Target, an HTH arsR-type domain-containing protein: MWPMSFEIPDREEIDLSLVLHALSDPQRRGIVAELALSEEPRPCGSFAPEITKSTRTHHFRVLREAGLVEQWKEGTSKMSRLRRDDIDARFPGLLDSVLAAPVVI

Starting design, a 75-residue minibinder: SDLERFRSLLRFFLRFMDHHREQMQAIEAAAGGRPLSPEQRAEADRHERSFRRRAELYEQALEETYERIMRALAQ

A model of the two together, with the target as the first chain:
């Protein structure tokens, strides 16, 4: 029995509805876009500095629980990386569609 | 194609979510930082129910479109 495996879902457990809800917020889409441009993991404090630390922590928790982001500690810093390979394997084309710039109607 | 349909639905879904967020912010601004009156709360609740229903339809349509894409790729 391992309820702890739900903190970050395995590739096959990534749920489309959770991903869509996580990406429904423009600040979270901005964080994902920034992560998609990074070739190296980045400290969480380097993202969206205009929002409060508590709001940023909440956004990363939502992204992590949806399976979009993984996090770990290096020293005193919490590092973040986009789970690009997992999302692309589970939902081909989804991230590219989200990152293809804002919709203009 | 199903992929193009998925991308179009996703863009409309995200825009729909952004629009709702803006509408709720406008309601809060009209209250001027005060708690909503009973009438304002009732109006907000109606908007939330309508929004939730449409959001569920978008999510269902996206999920169905994606399932078709994955079935086609498996063939």
């Amino acid at each position: 029995m391992w309820p702890m495996s739900f903190e970050i879902p395995d590739r096959e457990e990534i749920d489309l509805s959770l991903v869509l809800h996580a990406l429904s917020d423009p600040q979270r889409r901005g964080i994902v876009a920034e992560l998609a441009l990074s070739e190296e993991p980045r400290p969480c404090g380097s993202f969206a500095p205009e929002i409060t630390k508590s709001t940023r922590t909440h956004h990363f928790r939502v992204l992590r629980e949806a399976g979009l982001v993984e996090q770990w500690k290096e020293g005193t810093s919490k590092m973040s990386r986009l789970r690009r390979d997992d999302i692309d394997a589970r939902f081909p084309g989804l991230l590219d569609s989200v990152l293809a710039a804002p919709v203009v109607i | 194609s199903d992929l193009e349909r998925f991308r179009s639905l996703l863009r409309f879904f995200l825009r729909f979510m952004d629009h709702h967020r803006e509408q709720m912010q406008a309601i809060e601004a009209a209250a001027g930082g005060r708690p909503l009156s009973p009438e304002q709360r009732a109006e907000a609740d109606r908007h939330e129910r309508s929004f939730r229903r449409r959001a569920e339809l978008y999510e269902q349509a996206l999920e169905e479109t994606y399932e078709r894409i994955m079935r086609a790729l498996a063939q």

The site combined helical target residues, including Leu16, Leu20, Ser24, Arg29, Leu94 and Ser97, with a loop carrying Phe91 and Pro92. The binder's first helix made most of the starting contacts, among them salt bridges from Asp18 to target Arg29 and from Arg21 to target Asp25. Its second helix lay against target Leu16, Leu20 and the loop. All structures were predicted, and every binding outcome was computed from their interfaces rather than measured. Each trial made substitutions in the baseline, the best binder up to that point.

## Trial 1

Arg7→His + Phe12→Asp + Phe13→Gly was predicted to diminish binding sharply. The original residues had rested against target Ser97, Ile105 and Leu20, respectively, and the variant could not be placed reliably. Losing two aromatic rings and putting glycine in a helix were plausible costs, although their effects were not separated.

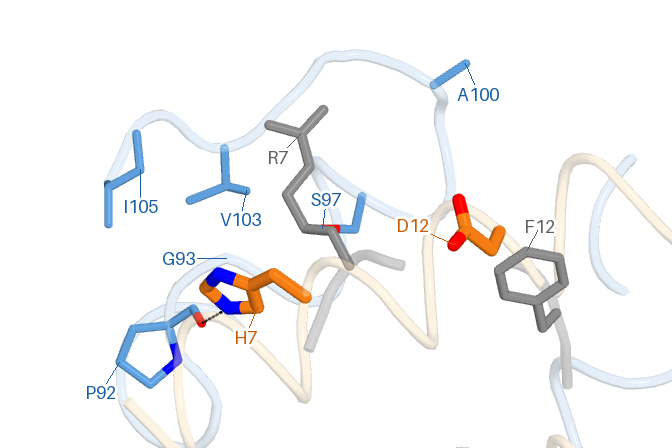
Arg7→His and Phe12→Asp near target Ser97, Val103 and Ile105, with old side chains gray, new ones orange and target residues blue. Dashes in these pictures mark polar contacts in a single prediction; the description keeps to bonds found in a majority of the models.

## Trial 2

Predicted affinity fell with Phe13→Tyr + Asp18→Asn + Tyr66→Leu. No dependable binding geometry emerged. Asparagine lacks the charge that had paired with target Arg29, and leucine cannot supply tyrosine's hydrogen bond to the target Phe91 backbone. Either loss, or the new hydroxyl near target Leu20, could have contributed.

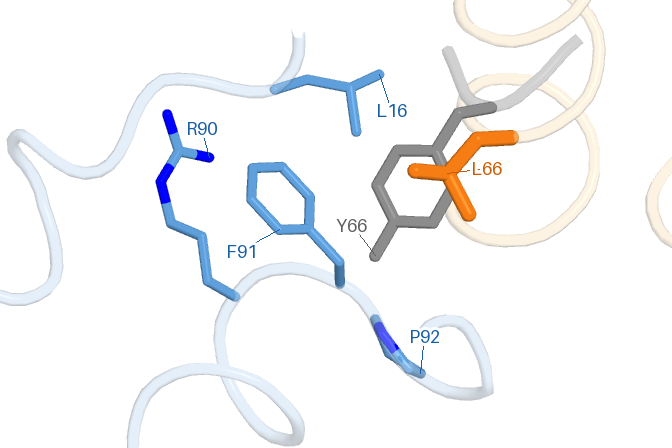
Tyr66→Leu beside target Leu16, Phe91 and Pro92.

## Trial 3

Leu14→Phe was predicted to boost binding and entered the baseline. Leucine had contacted only target Arg29, whereas phenylalanine also reached Leu23, Ser24 and Ala101. Neighboring binder Phe13 gained contact with target Ser24. The larger ring appeared to fill space between target helices that leucine had left open.

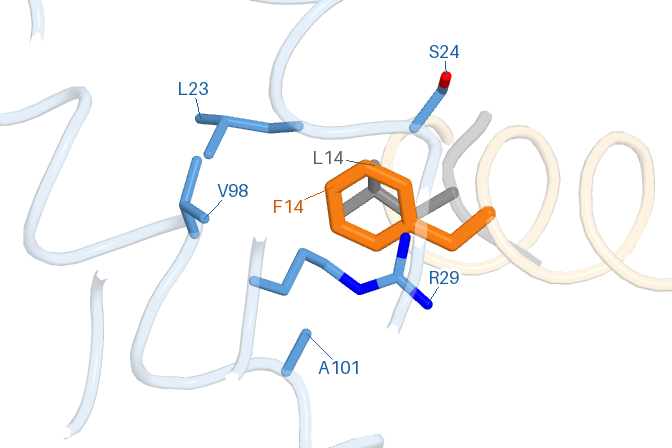
Leu14→Phe among target Leu23, Ser24, Arg29, Val98 and Ala101.

## Trial 4

Arg7→Tyr + Phe13→Leu + Tyr66→Trp was predicted to destabilize the complex severely. In the baseline, Arg7 had hydrogen-bonded to target Ser97, Phe13 had met target Ser24, and Tyr66 had hydrogen-bonded to the target loop's backbone. The variant's placement was too uncertain to show which contacts survived.

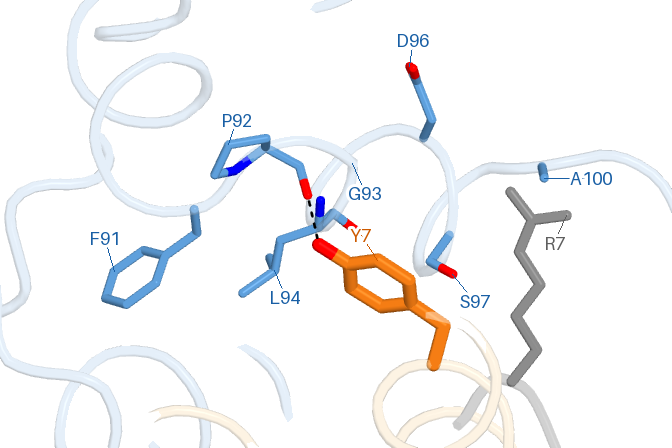
Arg7→Tyr near target Gly93, Leu94, Asp96 and Ser97.

## Trial 5

With Leu3→Ser, predicted affinity fell. Leucine had only grazed target Ser97, and serine made no consistent contact, so the interface explained little. Serine's weaker helix preference may have mattered near the binder's N-terminus.

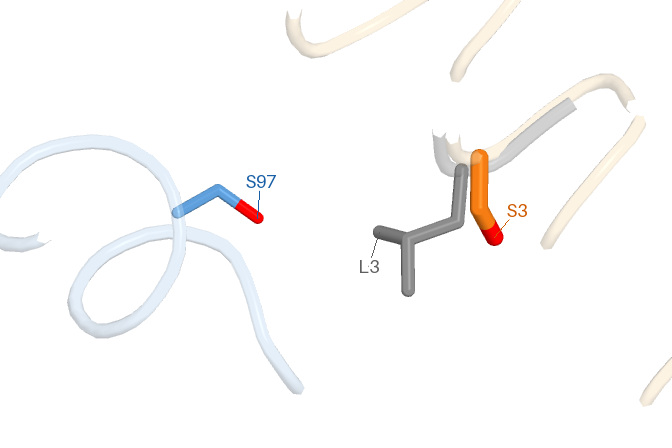
Leu3→Ser near target Ser97.

## Trial 6

Phe14→Leu + Arg54→Trp + Met70→Gln was predicted to diminish binding greatly. Position 14 lost target Leu23, Ser24 and Ala101, keeping only Arg29. Position 54 stayed off the interface, while Gln70 exchanged packing against target Pro92 for a hydrogen bond to the Arg90 backbone. Given trial 3, removing the ring probably accounted for part of the decline.

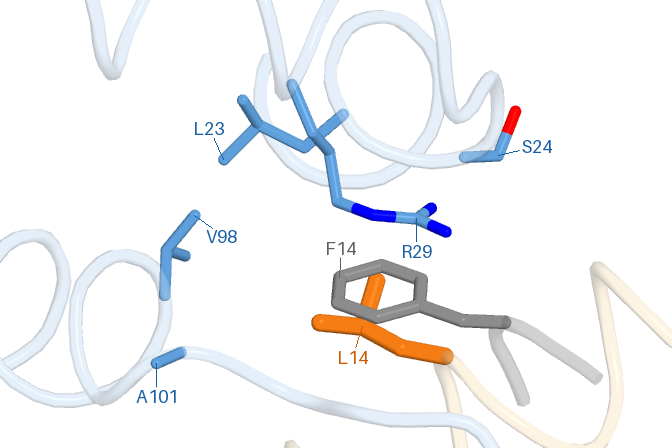
Phe14→Leu among target Leu23, Ser24, Arg29 and Ala101.

## Trial 7

Phe16→Leu + Met17→Ala + His47→Arg was predicted to destabilize the complex. Alanine preserved methionine's contact with target Ser24, and positions 16 and 47 had no persistent target partners before or after. The contacts left this result unexplained.

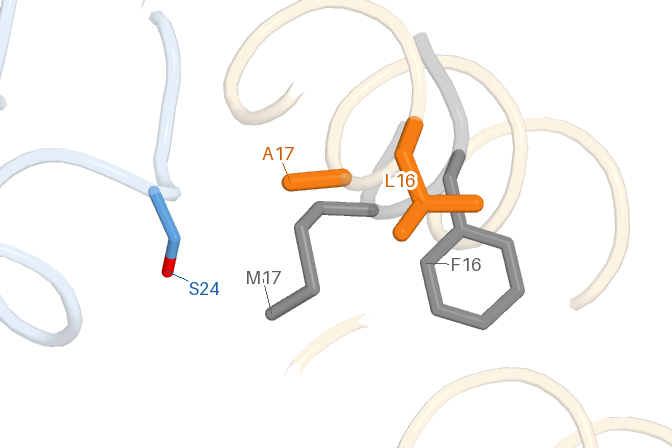
Met17→Ala and Phe16→Leu with target Ser24.

## Trial 8

Predicted affinity rose with Phe6→Leu + Tyr66→Phe + Met70→Gln, and all three were carried forward. Position 6 moved from target Leu94 and Ser97 to Gly93, while binder Leu10 picked up target Leu94. Phe66 gave up tyrosine's backbone hydrogen bonds but packed against target Pro92 and Leu94 as well as Leu16 and Phe91. Gln70 kept contact with target Pro92 and hydrogen-bonded to the Arg90 backbone. A better overall fit around the loop may have outweighed the lost bonds, including that from binder Arg7 to target Ser97.

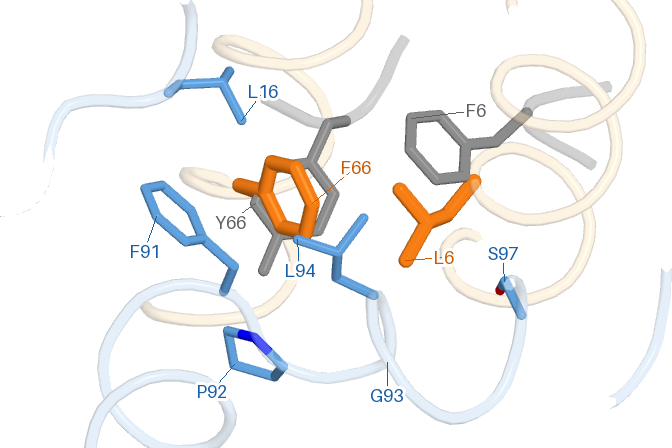
Tyr66→Phe and Phe6→Leu around target Leu16, Phe91, Pro92, Gly93 and Leu94.

## Trial 9

Met17→Ser was predicted to stabilize the complex and was retained. Both side chains touched target Ser24, and binder Arg21 lost contact with target Pro26, so no new interaction explained the gain. A small polar residue may have been easier to accommodate opposite the target serine.

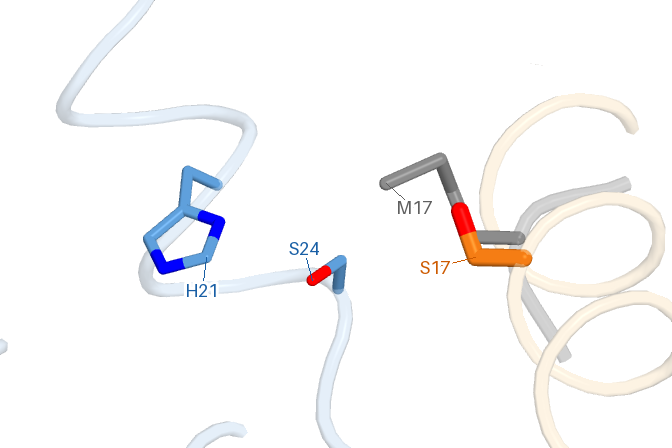
Met17→Ser beside the target's His21 and Ser24.

## Trial 10

After Phe14→Trp + Ser17→Gln + Ile69→Glu, predicted affinity fell steeply. Trp14 still met target Leu23, Arg29 and Val98, and Gln17 still met target Ser24, but Glu69 only brushed target Pro92, where isoleucine had packed. Crowding by the larger residues or a charge beside the nonpolar proline could have been responsible.

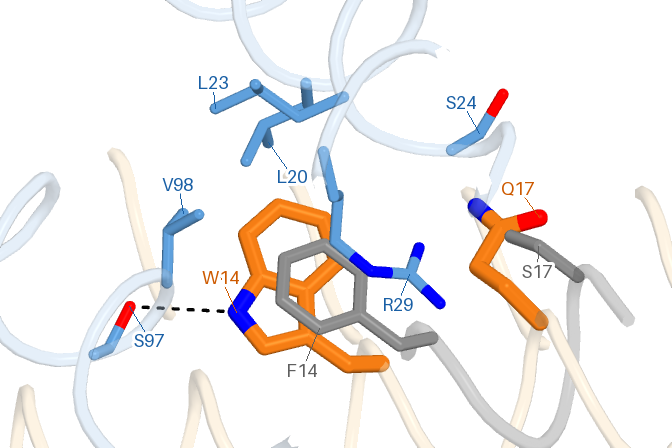
Phe14→Trp and Ser17→Gln near target Leu23, Ser24, Arg29 and Val98.

## Trial 11

Phe14→Tyr was predicted to diminish binding. Tyrosine hydrogen-bonded to the target Leu20 backbone and contacted Leu23 and Ser24, but lost phenylalanine's contacts with Arg29 and Val98. Binder Ser17 also disengaged from target Ser24. Satisfying the hydroxyl apparently drew the ring away from its better packing position.

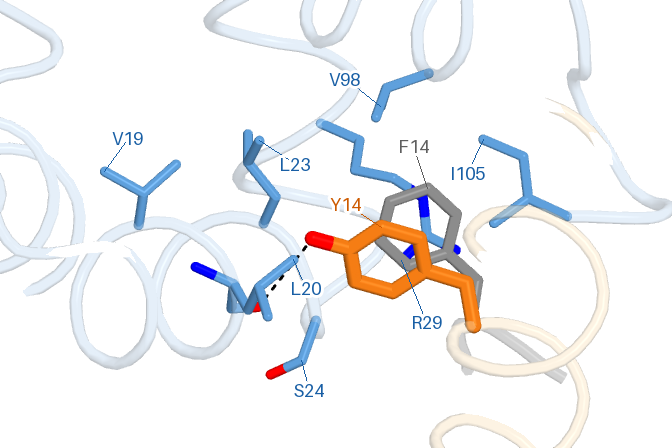
Phe14→Tyr among target Leu20, Leu23, Ser24, Arg29 and Val98.

## Trial 12

Arg21→His + Glu59→Leu + Phe66→Tyr was predicted to boost binding, giving a new baseline. His21 lay against target Pro26, in place of arginine's salt bridge to Asp25 and hydrogen bond to the Ser24 backbone. Leu59 lost glutamate's hydrogen bond to target Ser17 but extended its packing from target Ser17 and Leu20 to Leu16, a plausible match for this largely nonpolar patch. Tyr66 traded contact with target Leu94 for a hydrogen bond to the Pro92 backbone. The gain could not be assigned to any one substitution.

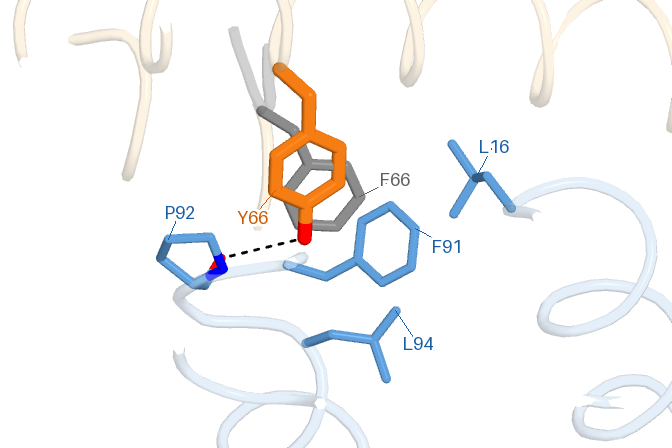
Phe66→Tyr beside target Leu16, Phe91, Pro92 and Leu94.

## Trial 13

Predicted affinity fell with Ser8→Ala + Arg15→Lys + Ser17→Gly. Positions 8 and 15 remained without regular target contacts. Serine's packing against target Ser24 gave way to glancing contacts from Gly17 to Ser24 and Pro26, and the binder shifted, pointing to glycine as the likely cause.

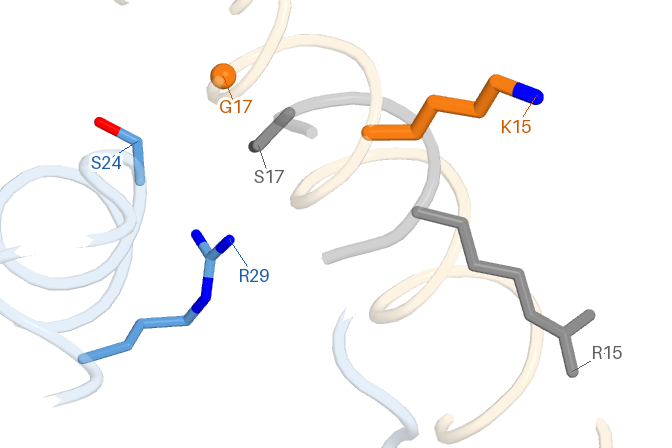
Ser17→Gly and Arg15→Lys with target Ser24 and Arg29.

## Trial 14

Phe13→Leu + His21→Asn + His47→Arg was predicted to destabilize the complex greatly. Leu13 kept target Leu20 but lost Ser24, Asn21 left target Pro26 and scarcely reached Ser24, and position 47 stayed outside the interface. A new hydrogen bond from binder Ser17 to the target Ser24 backbone evidently did not compensate.

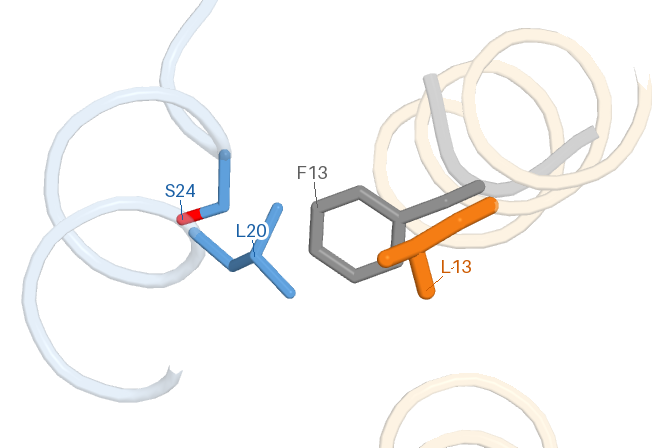
Phe13→Leu beside target Leu20 and Ser24.

## Trial 15

With Phe13→Leu alone, predicted affinity fell sharply. Leucine again reached target Leu20 but not Ser24. Binder Phe14 also lost target Ser97, and binder Leu59 lost target Leu20. This substitution was thus sufficient for a large loss, suggesting that the ring both spanned two target residues and supported the packing around it.

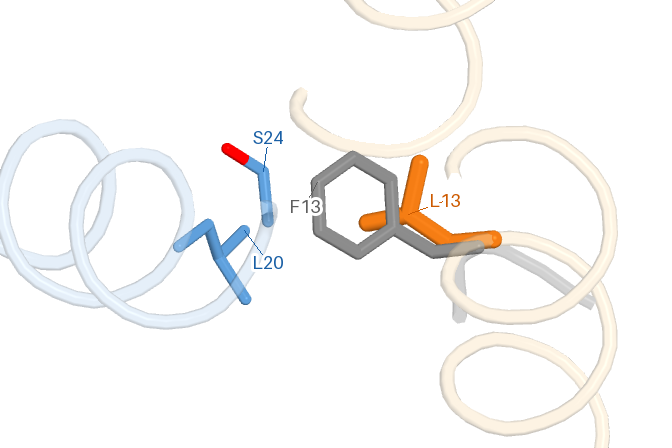
Phe13→Leu with target Leu20 and Ser24.

## Trial 16

Leu6→Phe was predicted to diminish binding. The ring contacted target Leu94 and Ser97 instead of Gly93, and binder Arg7 regained its hydrogen bond to Ser97. However, binder Leu10, Phe13 and Phe14 lost target Leu94, Leu20 and Ser97, respectively. Extra bulk at this edge seemed to disturb the central packing.

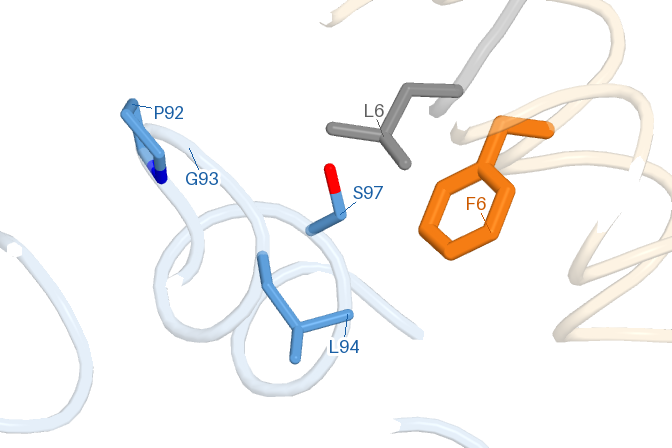
Leu6→Phe near target Gly93, Leu94 and Ser97.

## Trial 17

His19→Ser left predicted affinity essentially unchanged and was not adopted. Neither side chain engaged the target consistently, in keeping with a position outside the interface.

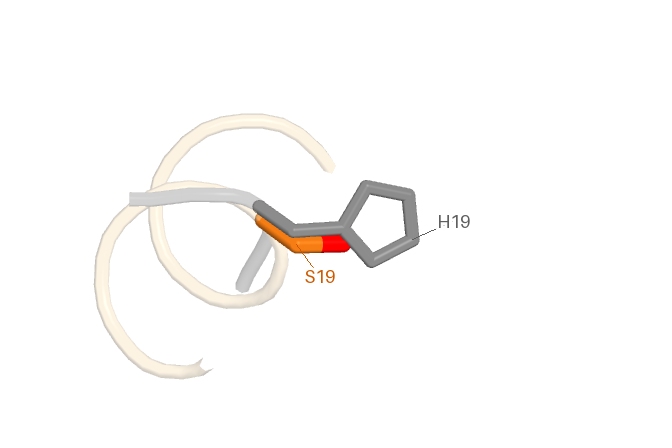
His19→Ser, with no target residue near enough to be drawn.

## Trial 18

Ser17→Gly alone was predicted to destabilize the complex. As in trial 13, contact with target Ser24 became marginal and the binder shifted. Binder Leu6, Leu10 and Phe14 lost target Gly93, Leu94 and Ser97, respectively, and new contacts, including a hydrogen bond from binder His21 to target Asp25, did not offset this. A side chain at position 17 may have helped to set the spacing or steady the helix.

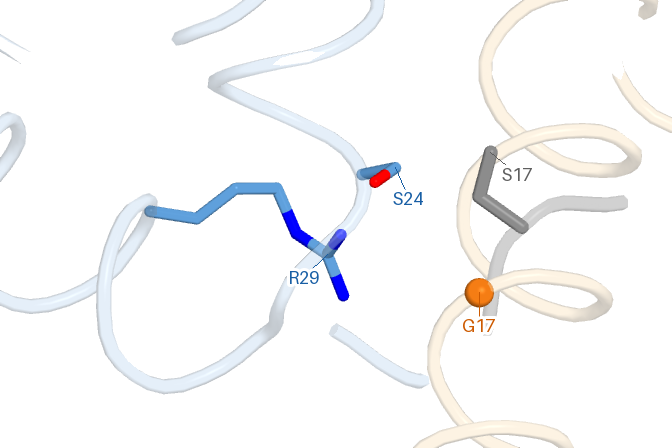
Ser17→Gly near target Ser24 and Arg29.

## Final design and target preferences

The best design was the baseline established in trial 12: SDLERLRSLLRFFFRFSDHHHEQMQAIEAAAGGRPLSPEQRAEADRHERSFRRRAELYLQALEETYERIQRALAQ

It differed from the start by Phe6→Leu + Leu14→Phe + Met17→Ser + Arg21→His + Glu59→Leu + Met70→Gln, with position 66 back at tyrosine. Its interface was modelled with confidence, and its predicted affinity was far higher than that of the starting design.

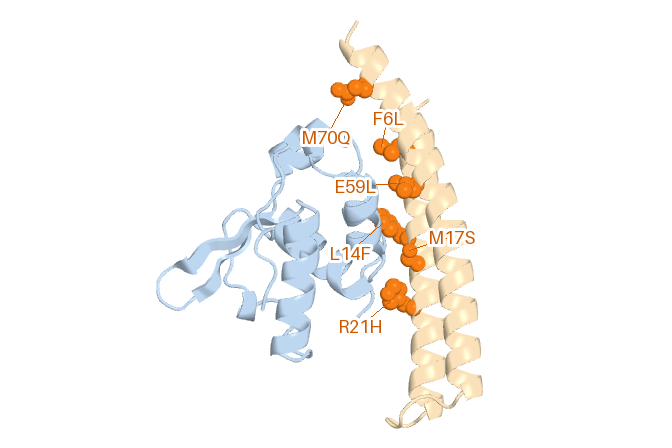
The final complex, with the target pale blue, the binder pale orange and side chains that differ from the start as orange spheres.

The predictions favored a mostly nonpolar interface centered on two binder phenylalanines: Phe13 across target Leu20 and Ser24, and Phe14 against target Arg29, Ser97 and Val98. Smaller residues were preferred on either side, with Leu6 at target Gly93 and Ser17 at target Ser24. Binder Leu10 and Leu62 added packing but were never varied.

Other features were supported only in combination: binder Leu59 on the target Leu16 and Leu20 patch, His21 against target Pro26, an acidic Asp18 opposite target Arg29, and tyrosine or phenylalanine at position 66 against the target loop.

The predictions disfavored leucine at binder position 13 or 14, tyrosine at 14, phenylalanine at 6, glycine at 17 and serine at 3. Tryptophan at 14 or 66 also fared poorly, though it was tried only alongside other substitutions. Extra hydrogen bonds generally did not raise predicted affinity when they came at the expense of the central packing.